Side-chain changes in a nanobody designed against a LytTR family protein

The target is a LytTR family DNA-binding domain-containing protein from Bacilli.

Target sequence: MQDEIINNLKYCYDSIIKQKKYAKSLFKFSVNSTTYFIDINDILFIESSHIPHLLTLATVDSKYNFYGKISDIDKDYENLYKISRSCLVNPQNIKKIEFNKREIYLKENFVKKFSLSKSKFLKAYQP

Starting nanobody, numbered sequentially rather than by an antibody scheme: EVQLVESGGGLVRAGGSLRLSCAASLRLSSSSDYVVGWFRQDPGKEREFVAAIFWGRDITSYPDSVKGRFTISKDNARNAVYLQMNNLKPEDTAVYYCAVYLLGGLVRGDADYWGQGTQVTVSS

This is the structural model for those sequences.
């Protein structure tokens, strides 16, 4: 009887933690009155568009543009990795890294340059 | 799908002026925010940002290299965007491209569209 109660409490706790973990897996941005929620697992990269303050987010099949700063996103989302001043990637979507060229190959044939200062971390990265 | 066509390029002497036009193939919706930009590219180099207009805010942006000489504007009736280029210098020689960035995005779609480019040549 007490063991059954304890097991039920553990199940409820695990469900709450799973829901909080899922909420942390969403990337949020807004355009005017519309808020977008993107599964971070689907994100390939977020990068500067060369137009000031305009960012491009790419998933496997979609692209989004919104106002923002790479540095703010890097601070707010620990599961996105900043590979240069202008680009964040999701490390889970890296297919290969060519260190001599400083290139990261992502799903859907995207290739992004990374800054030399990131080589040490990327060489130690294990998926 | 948005198709963009640039025009108005050509040969001009240093100190002269040109006006580039970028026409869209379909009406850009007033319910969708977008940014229209001009970029230029020398052979063998990366594209360089030149000017942008933020449609919903009527805010413009320029790098220091063209600020005060170039002006971007829009014409809702013609569904077009213009780049007025004054006091042109030989270093402004490039292929100029217009682009439209859709704020937000389309599910399973692109968020930026590009024209084919127009050549601008500034002779000394």
């Amino acid at each position: 009887m007490q063991d059954e109660i304890i097991n039920n409490l553990k199940y409820c706790y695990d469900s709450i933690i799973k829901q909080k973990k899922y909420a942390k897996s969403l990337f949020k941005f807004s355009v005017n009155s519309t808020t977008y929620f993107i599964d971070i697992n689907d994100i390939l990269f977020i990068e500067s568009s060369h137009i000031p303050h305009l960012l491009t987010l790419a998933t496997v099949d979609s692209k989004y543009n919104f106002y923002g700063k790479i540095s703010d996103i890097d601070k707010d989302y620990e599961n996105l990795y900043k590979i240069s001043r202008s680009c964040l990637v999701n490390p889970q979507n890296i297919k290969k890294i060519e260190f001599n060229k400083r290139e990261i190959y992502l799903k859907e044939n995207f290739v992004k340059k990374f800054s030399l200062s990131k080589s040490k971390f990327l060489k130690a990265y294990q998926p | 799908e948005v198709q963009l066509v640039e025009s108005g390029g050509g040969l001009v002497r240093a100190g002269g002026s040109l006006r580039l036009s970028c026409a869209a193939s379909l009406r850009l919706s007033s319910s969708s925010d977008y940014v229209v930009g001009w970029f230029r590219q020398d052979p063998g180099k990366e594209r360089e940002f030149v000017a942008a207009i933020f449609w919903g805010r009527d805010i413009t942006s320029y790098p220091d290299s063209v600020k005060g000489r170039f002006t971007i504007s829009k014409d809702n009736a013609r569904n077009a965007v213009y780049l007025q280029m004054n006091n042109l210098k030989p270093e402004d020689t490039a292929v100029y491209y217009c682009a439209v960035y859709l704020l937000g995005g389309l599910v399973r779609g692109d968020a930026d569209y590009w024209g084919q480019g127009t050549q601008v040549t500034v002779s000394s």

All structures here are predicted, and every statement about binding is computed from their interfaces rather than measured.

The first mutant, Y101F in the binder's CDR3, is predicted to bind far less tightly than the starting design, which remains the current lead. The tyrosine rests against target I51, L54 and N65. Phenylalanine lacks only the hydroxyl, yet no reliable complex emerges, and the original contacts do not explain so large an effect.

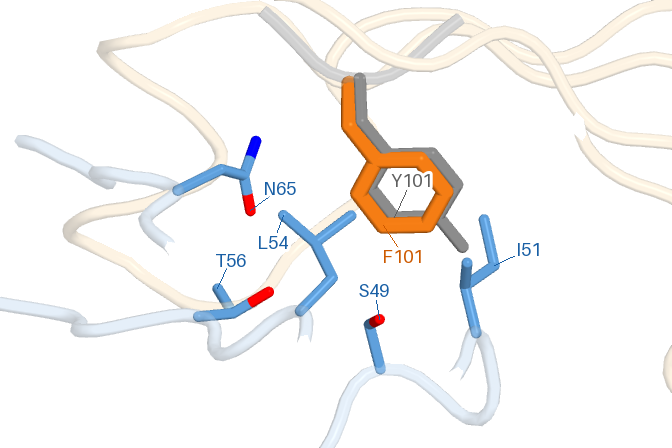
Y101F laid onto the earlier pose near target I51, L54 and N65, with the old side chain gray, the new one orange and target residues blue. Dashes in these pictures mark polar contacts in a single prediction; the text follows the consensus of the predictions, so the two can differ.

Taken on its own, L102W in CDR3 appears to disfavor binding in the prediction. Leucine and tryptophan both hydrogen-bond to target N65 through their backbone. The large ring adds no contact, and its bulk may be awkward to accommodate.

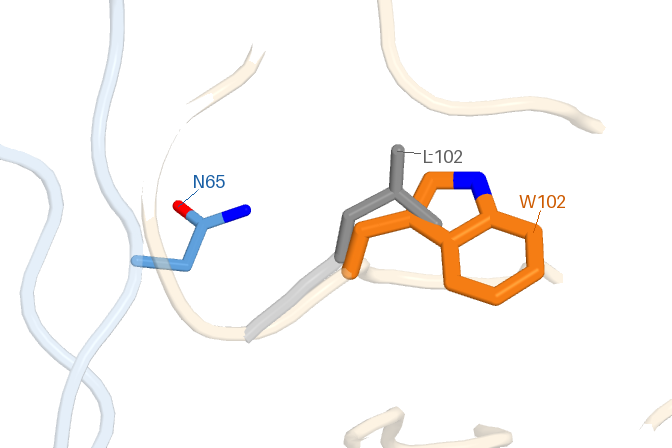
L102W beside target N65.

The binder carrying L102K matches the current lead in predicted binding and is not kept. The backbone bond to target N65 again survives, as expected for an interaction that needs no particular side chain. Binder L106 gains packing and a backbone bond with target K63, while binder A111 loses its hold on K63 and N65, so the changes may cancel.

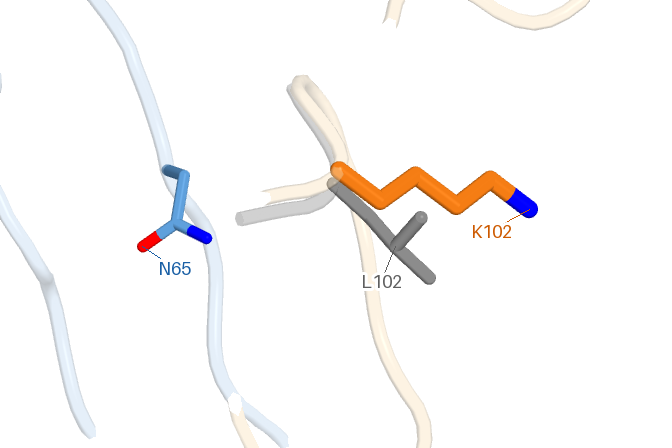
L102K beside target N65.

A111W, later in CDR3, is computed to destabilize binding. Alanine sits against target K63 and Y64 and bonds to N65 through its backbone. Tryptophan lies against target I51 instead, the pose shifts, and binder F39 and A52 lose I51. The indole is probably too large for the alanine's place.

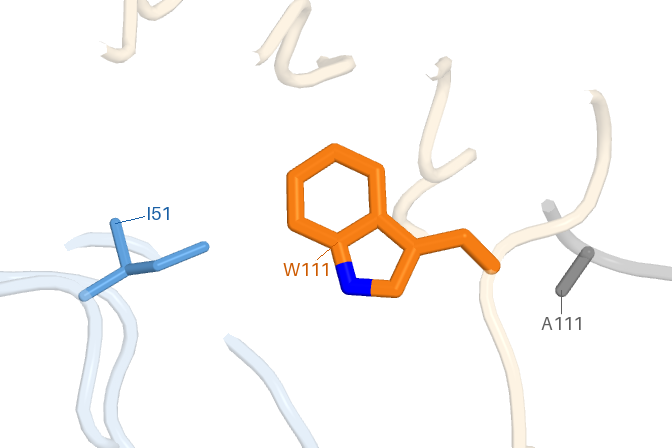
A111W near target I51, with the old binder laid onto the new pose.

The F54L mutant, in CDR2, is predicted to bind about as tightly as the current lead. The binder's phenylalanine packs against target Y67, whereas leucine finds no consistent partner. That ring contact therefore seems to contribute little in this design.

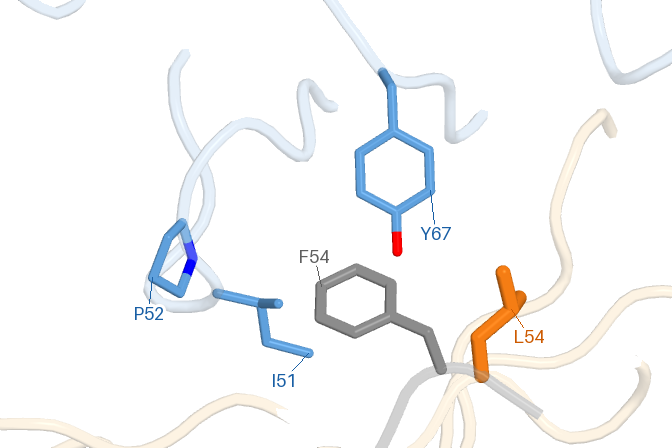
Binder F54L near target I51, P52 and Y67.

Taken together, F54V and G104R appear to disfavor predicted binding strongly, leaving no dependable pose. Beforehand, binder F54 touches target Y67, and G104 in CDR3 forms a backbone-to-backbone hydrogen bond with target N65. Glycine allows a close approach to a strand, which arginine could obstruct, although the two mutations are not separated.

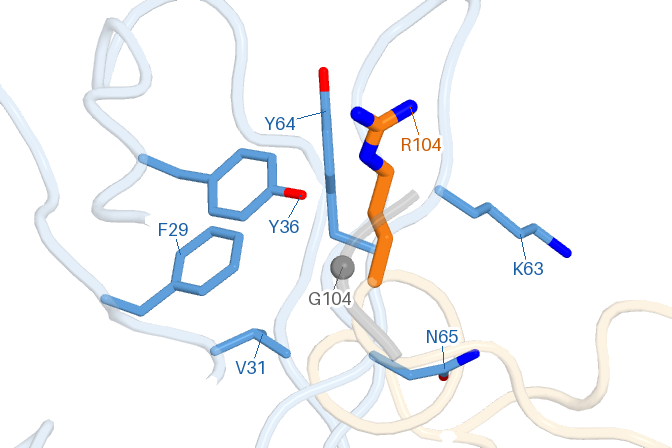
G104R laid onto the earlier pose near target V31, Y36 and N65.

With F54W and Y101D, the binder falls far short of the current lead in predicted binding and cannot be placed with confidence. The original rings contact target Y67 and the I51, L54 and N65 patch, respectively. Aspartate would put a charge against largely hydrophobic surface, a plausible cost, but this pair cannot assign the blame.

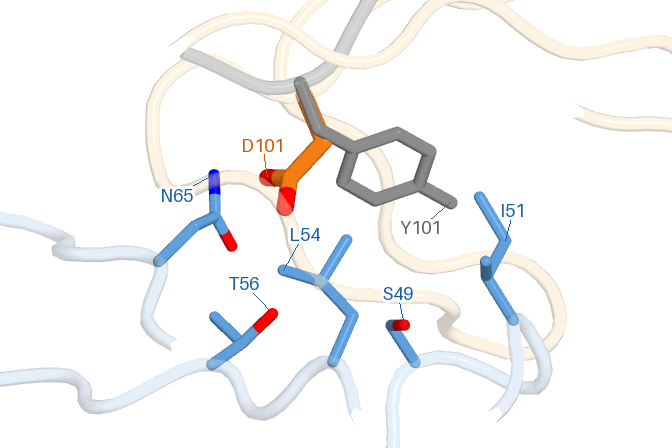
Y101D laid onto the earlier pose near target I51, L54 and N65.

The CDR3 pair L106T and R108Y is computed to be neutral for binding. Leucine only grazes target S62 and K63, whereas threonine hydrogen-bonds to the K63 backbone. Tyrosine keeps the arginine's packing against target D61 but gives up the salt bridge and a backbone bond to S62, and binder L103 loses target Y67. Either the salt bridge matters little or the new bonds compensate.

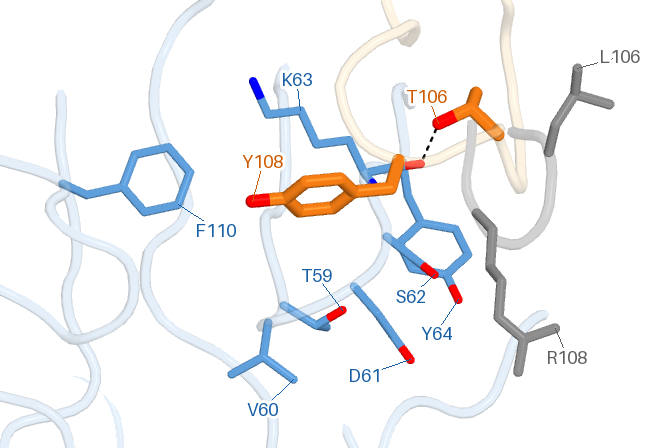
R108Y and L106T near target D61, S62 and K63, with the old binder laid onto the new pose.

The mutant combining Y101F and L106P is predicted to bind more tightly, and it becomes the current lead. Phenylalanine keeps target I51 and L54 and trades N65 for H50. Proline replaces a glancing leucine contact with packing against target Y64, and binder V107 gains a backbone bond to K63, although L103 loses target Y67 and A111 loses K63. Since Y101F alone fares so poorly, its effect depends on context. Proline may hold the loop in a shape that suits the phenylalanine, but it is never tested alone.

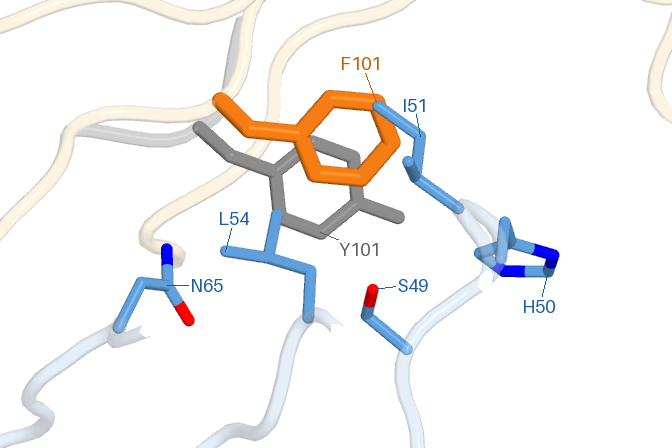
Y101F among target H50, I51, L54 and N65.

Applied to this design, G104L and P106G appear to disfavor binding strongly in the model. Leucine packs against target Y64 in place of the glycine's backbone bond to N65, while the new glycine at 106 leaves Y64 and hardly reaches K63. The pose shifts, and binder V107 and A111 lose their backbone bonds too. New packing on target I51 and L54 does not seem to make up for the lost pairing.

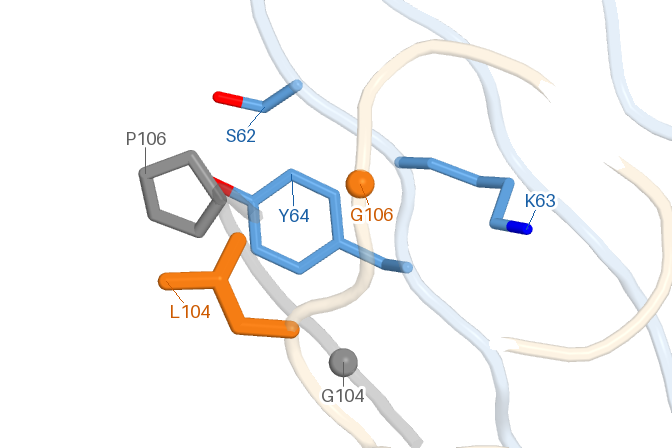
G104L and P106G near target S62, K63 and Y64, with the old binder laid onto the new pose.

The binder carrying S32A in CDR1 and P106R equals the current lead in predicted binding and is set aside. Alanine loses the serine's hydrogen bonds to target N32. Arginine gives up packing on Y64 and brings like charge near K63, but takes over the backbone bond to K63 from binder V107. Binder R108 gains bonds to the backbone of target T59 and V60, which may offset the losses. Proline is thus not the only workable residue at 106.

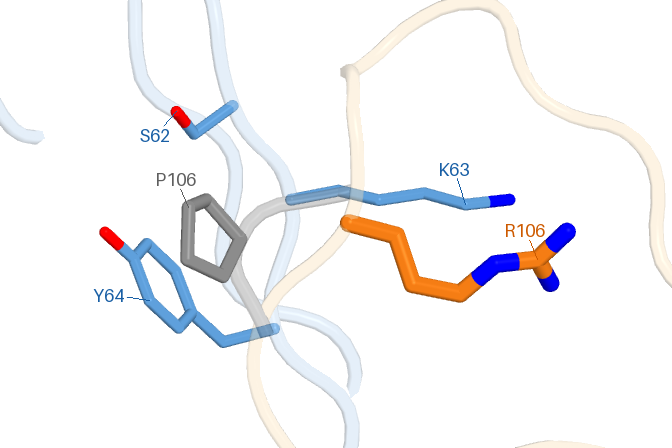
P106R beside target S62, K63 and Y64.

R57L in CDR2 with L103N in CDR3 is computed to destabilize binding. The arginine only brushes target N32, whereas its replacement packs against N32 and Y67. Position 103 moves from target N65 to L54, and binder A111 loses its backbone bond to N65. A polar amide may suit that leucine poorly, and the weakened hold on N65 could outweigh the added packing.

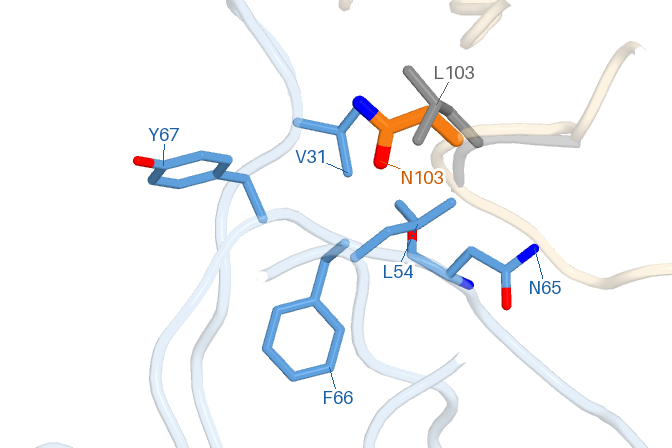
L103N near target L54, N65 and Y67.

The mutant with G104T and G109D, both in CDR3, is predicted to bind less tightly than the current lead. Threonine loses the backbone bond to target N65 and scarcely touches V31. Position 109 remains marginal to target K63, so the aspartate gains no salt bridge. Binder P106 and V107 also lose Y64 and K63, respectively, which suggests that the loop is peeling from the strand.

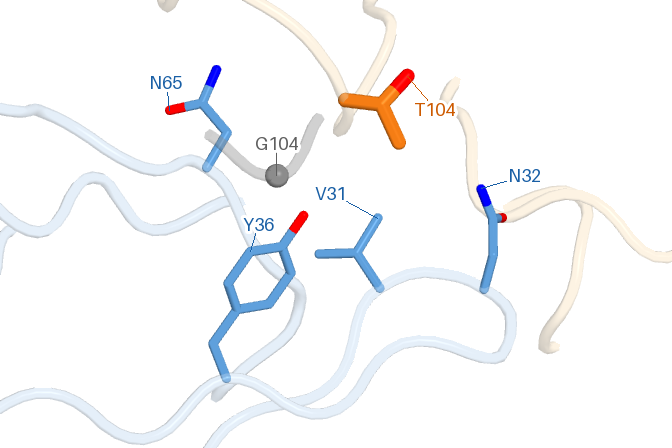
G104T near target V31, Y36 and N65.

Taken together, V107R and A111F in CDR3 appear to favor binding in the prediction, and both enter the current lead. Arginine keeps the valine's backbone bond to target K63. Phenylalanine exchanges the alanine's backbone bond to N65 for packing across K63, Y64 and N65. Its ring may fit where the larger tryptophan does not in the starting design, though neither new mutation is isolated.

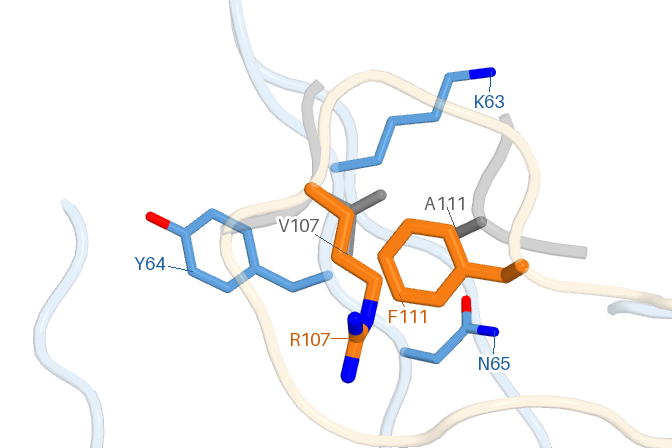
A111F and V107R beside target K63, Y64 and N65.

Carrying F54L and G104Y, the binder greatly underperforms the current lead in predicted binding, with no credible pose. The replaced residues supply packing on target Y67 and the backbone bond to N65. Because F54L alone is neutral in the starting design, the bulky tyrosine is the likelier cause.

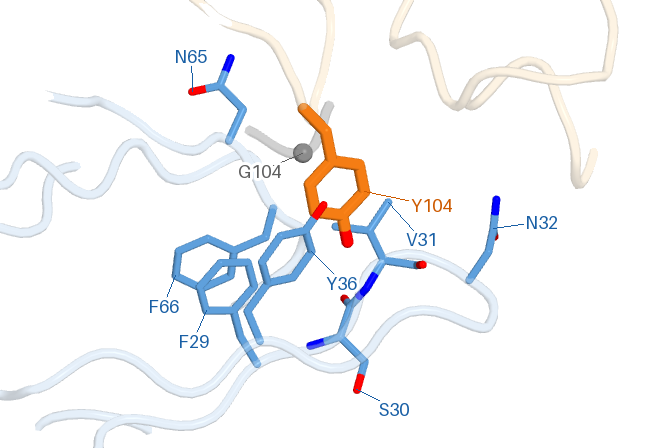
G104Y laid onto the earlier pose near target V31, Y36 and N65.

G104K with G105S is computed to be strongly destabilizing for binding, and again no trustworthy complex forms. These adjacent CDR3 glycines make backbone bonds to target N65 and Y36, respectively. Side chains here could crowd the target or forbid a turn that glycine adopts easily.

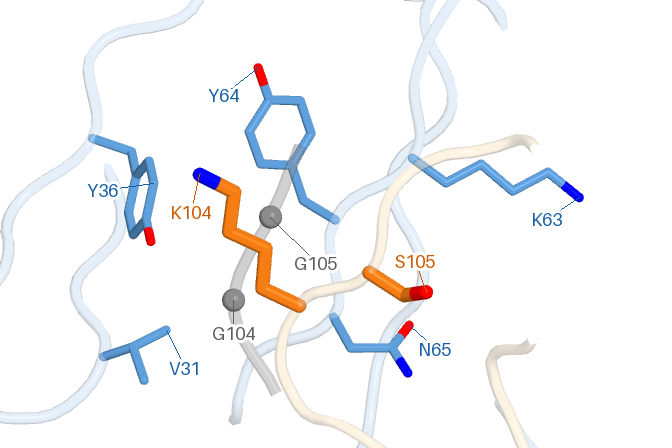
G104K and G105S laid onto the earlier pose near target Y36, Y64 and N65.

The F54W mutant is predicted to bind more tightly than the current lead and replaces it. Phenylalanine reaches only target Y67, whereas tryptophan spans H53, L54 and Y67, and binder R57 now packs against Y67 too. With leucine neutral earlier, the gain seems to come from reaching additional surface. It also points to Y101D as the likelier problem in the earlier pairing, although the background differs.

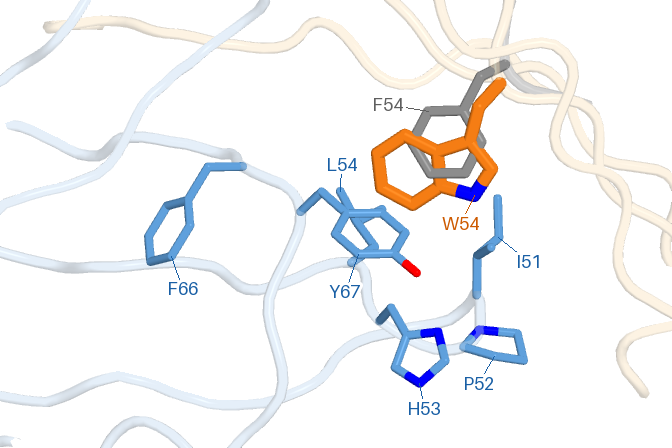
Binder F54W against target H53, L54 and Y67.

The best design carries F54W, Y101F, L106P, V107R and A111F. Its modelled interface is confident, and it is predicted to bind far better than the starting nanobody.

Final sequence: EVQLVESGGGLVRAGGSLRLSCAASLRLSSSSDYVVGWFRQDPGKEREFVAAIWWGRDITSYPDSVKGRFTISKDNARNAVYLQMNNLKPEDTAVYYCAVFLLGGPRRGDFDYWGQGTQVTVSS

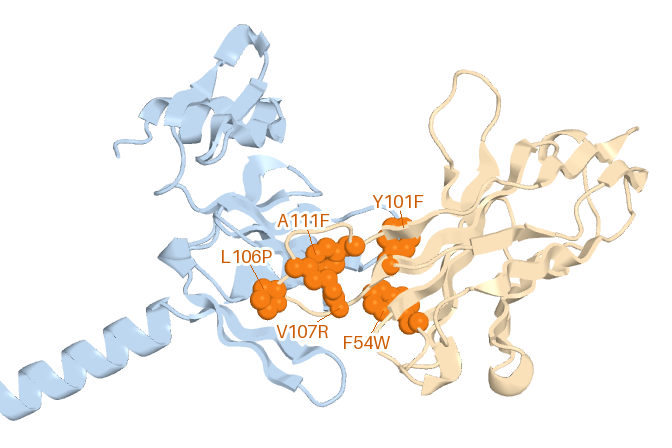
The final complex, with the target pale blue, the binder pale orange and side chains that differ from the start as orange spheres.

For this target, the predictions favor a CDR3 that hydrogen-bonds along the K63 to N65 strand through the backbone of binder residues 102, 104 and 107. Glycine is best kept at 104, since every mutant replacing it fares worse, though always alongside another mutation, and G105 adds a bond to target Y36. They also favor hydrophobic cover for target I51, P52 and L54, supplied by binder V35, F39, F49, A52 and F101, with tryptophan at binder position 54 extending it to H53 and Y67. Phenylalanine at 101 is favored when introduced with proline at 106, and phenylalanine at 111 when introduced with arginine at 107. The predictions argue against tryptophan at 102 or 111, Y101F on its own, probably a charge at 101, and any added packing that costs CDR3 its pairing with the target strand.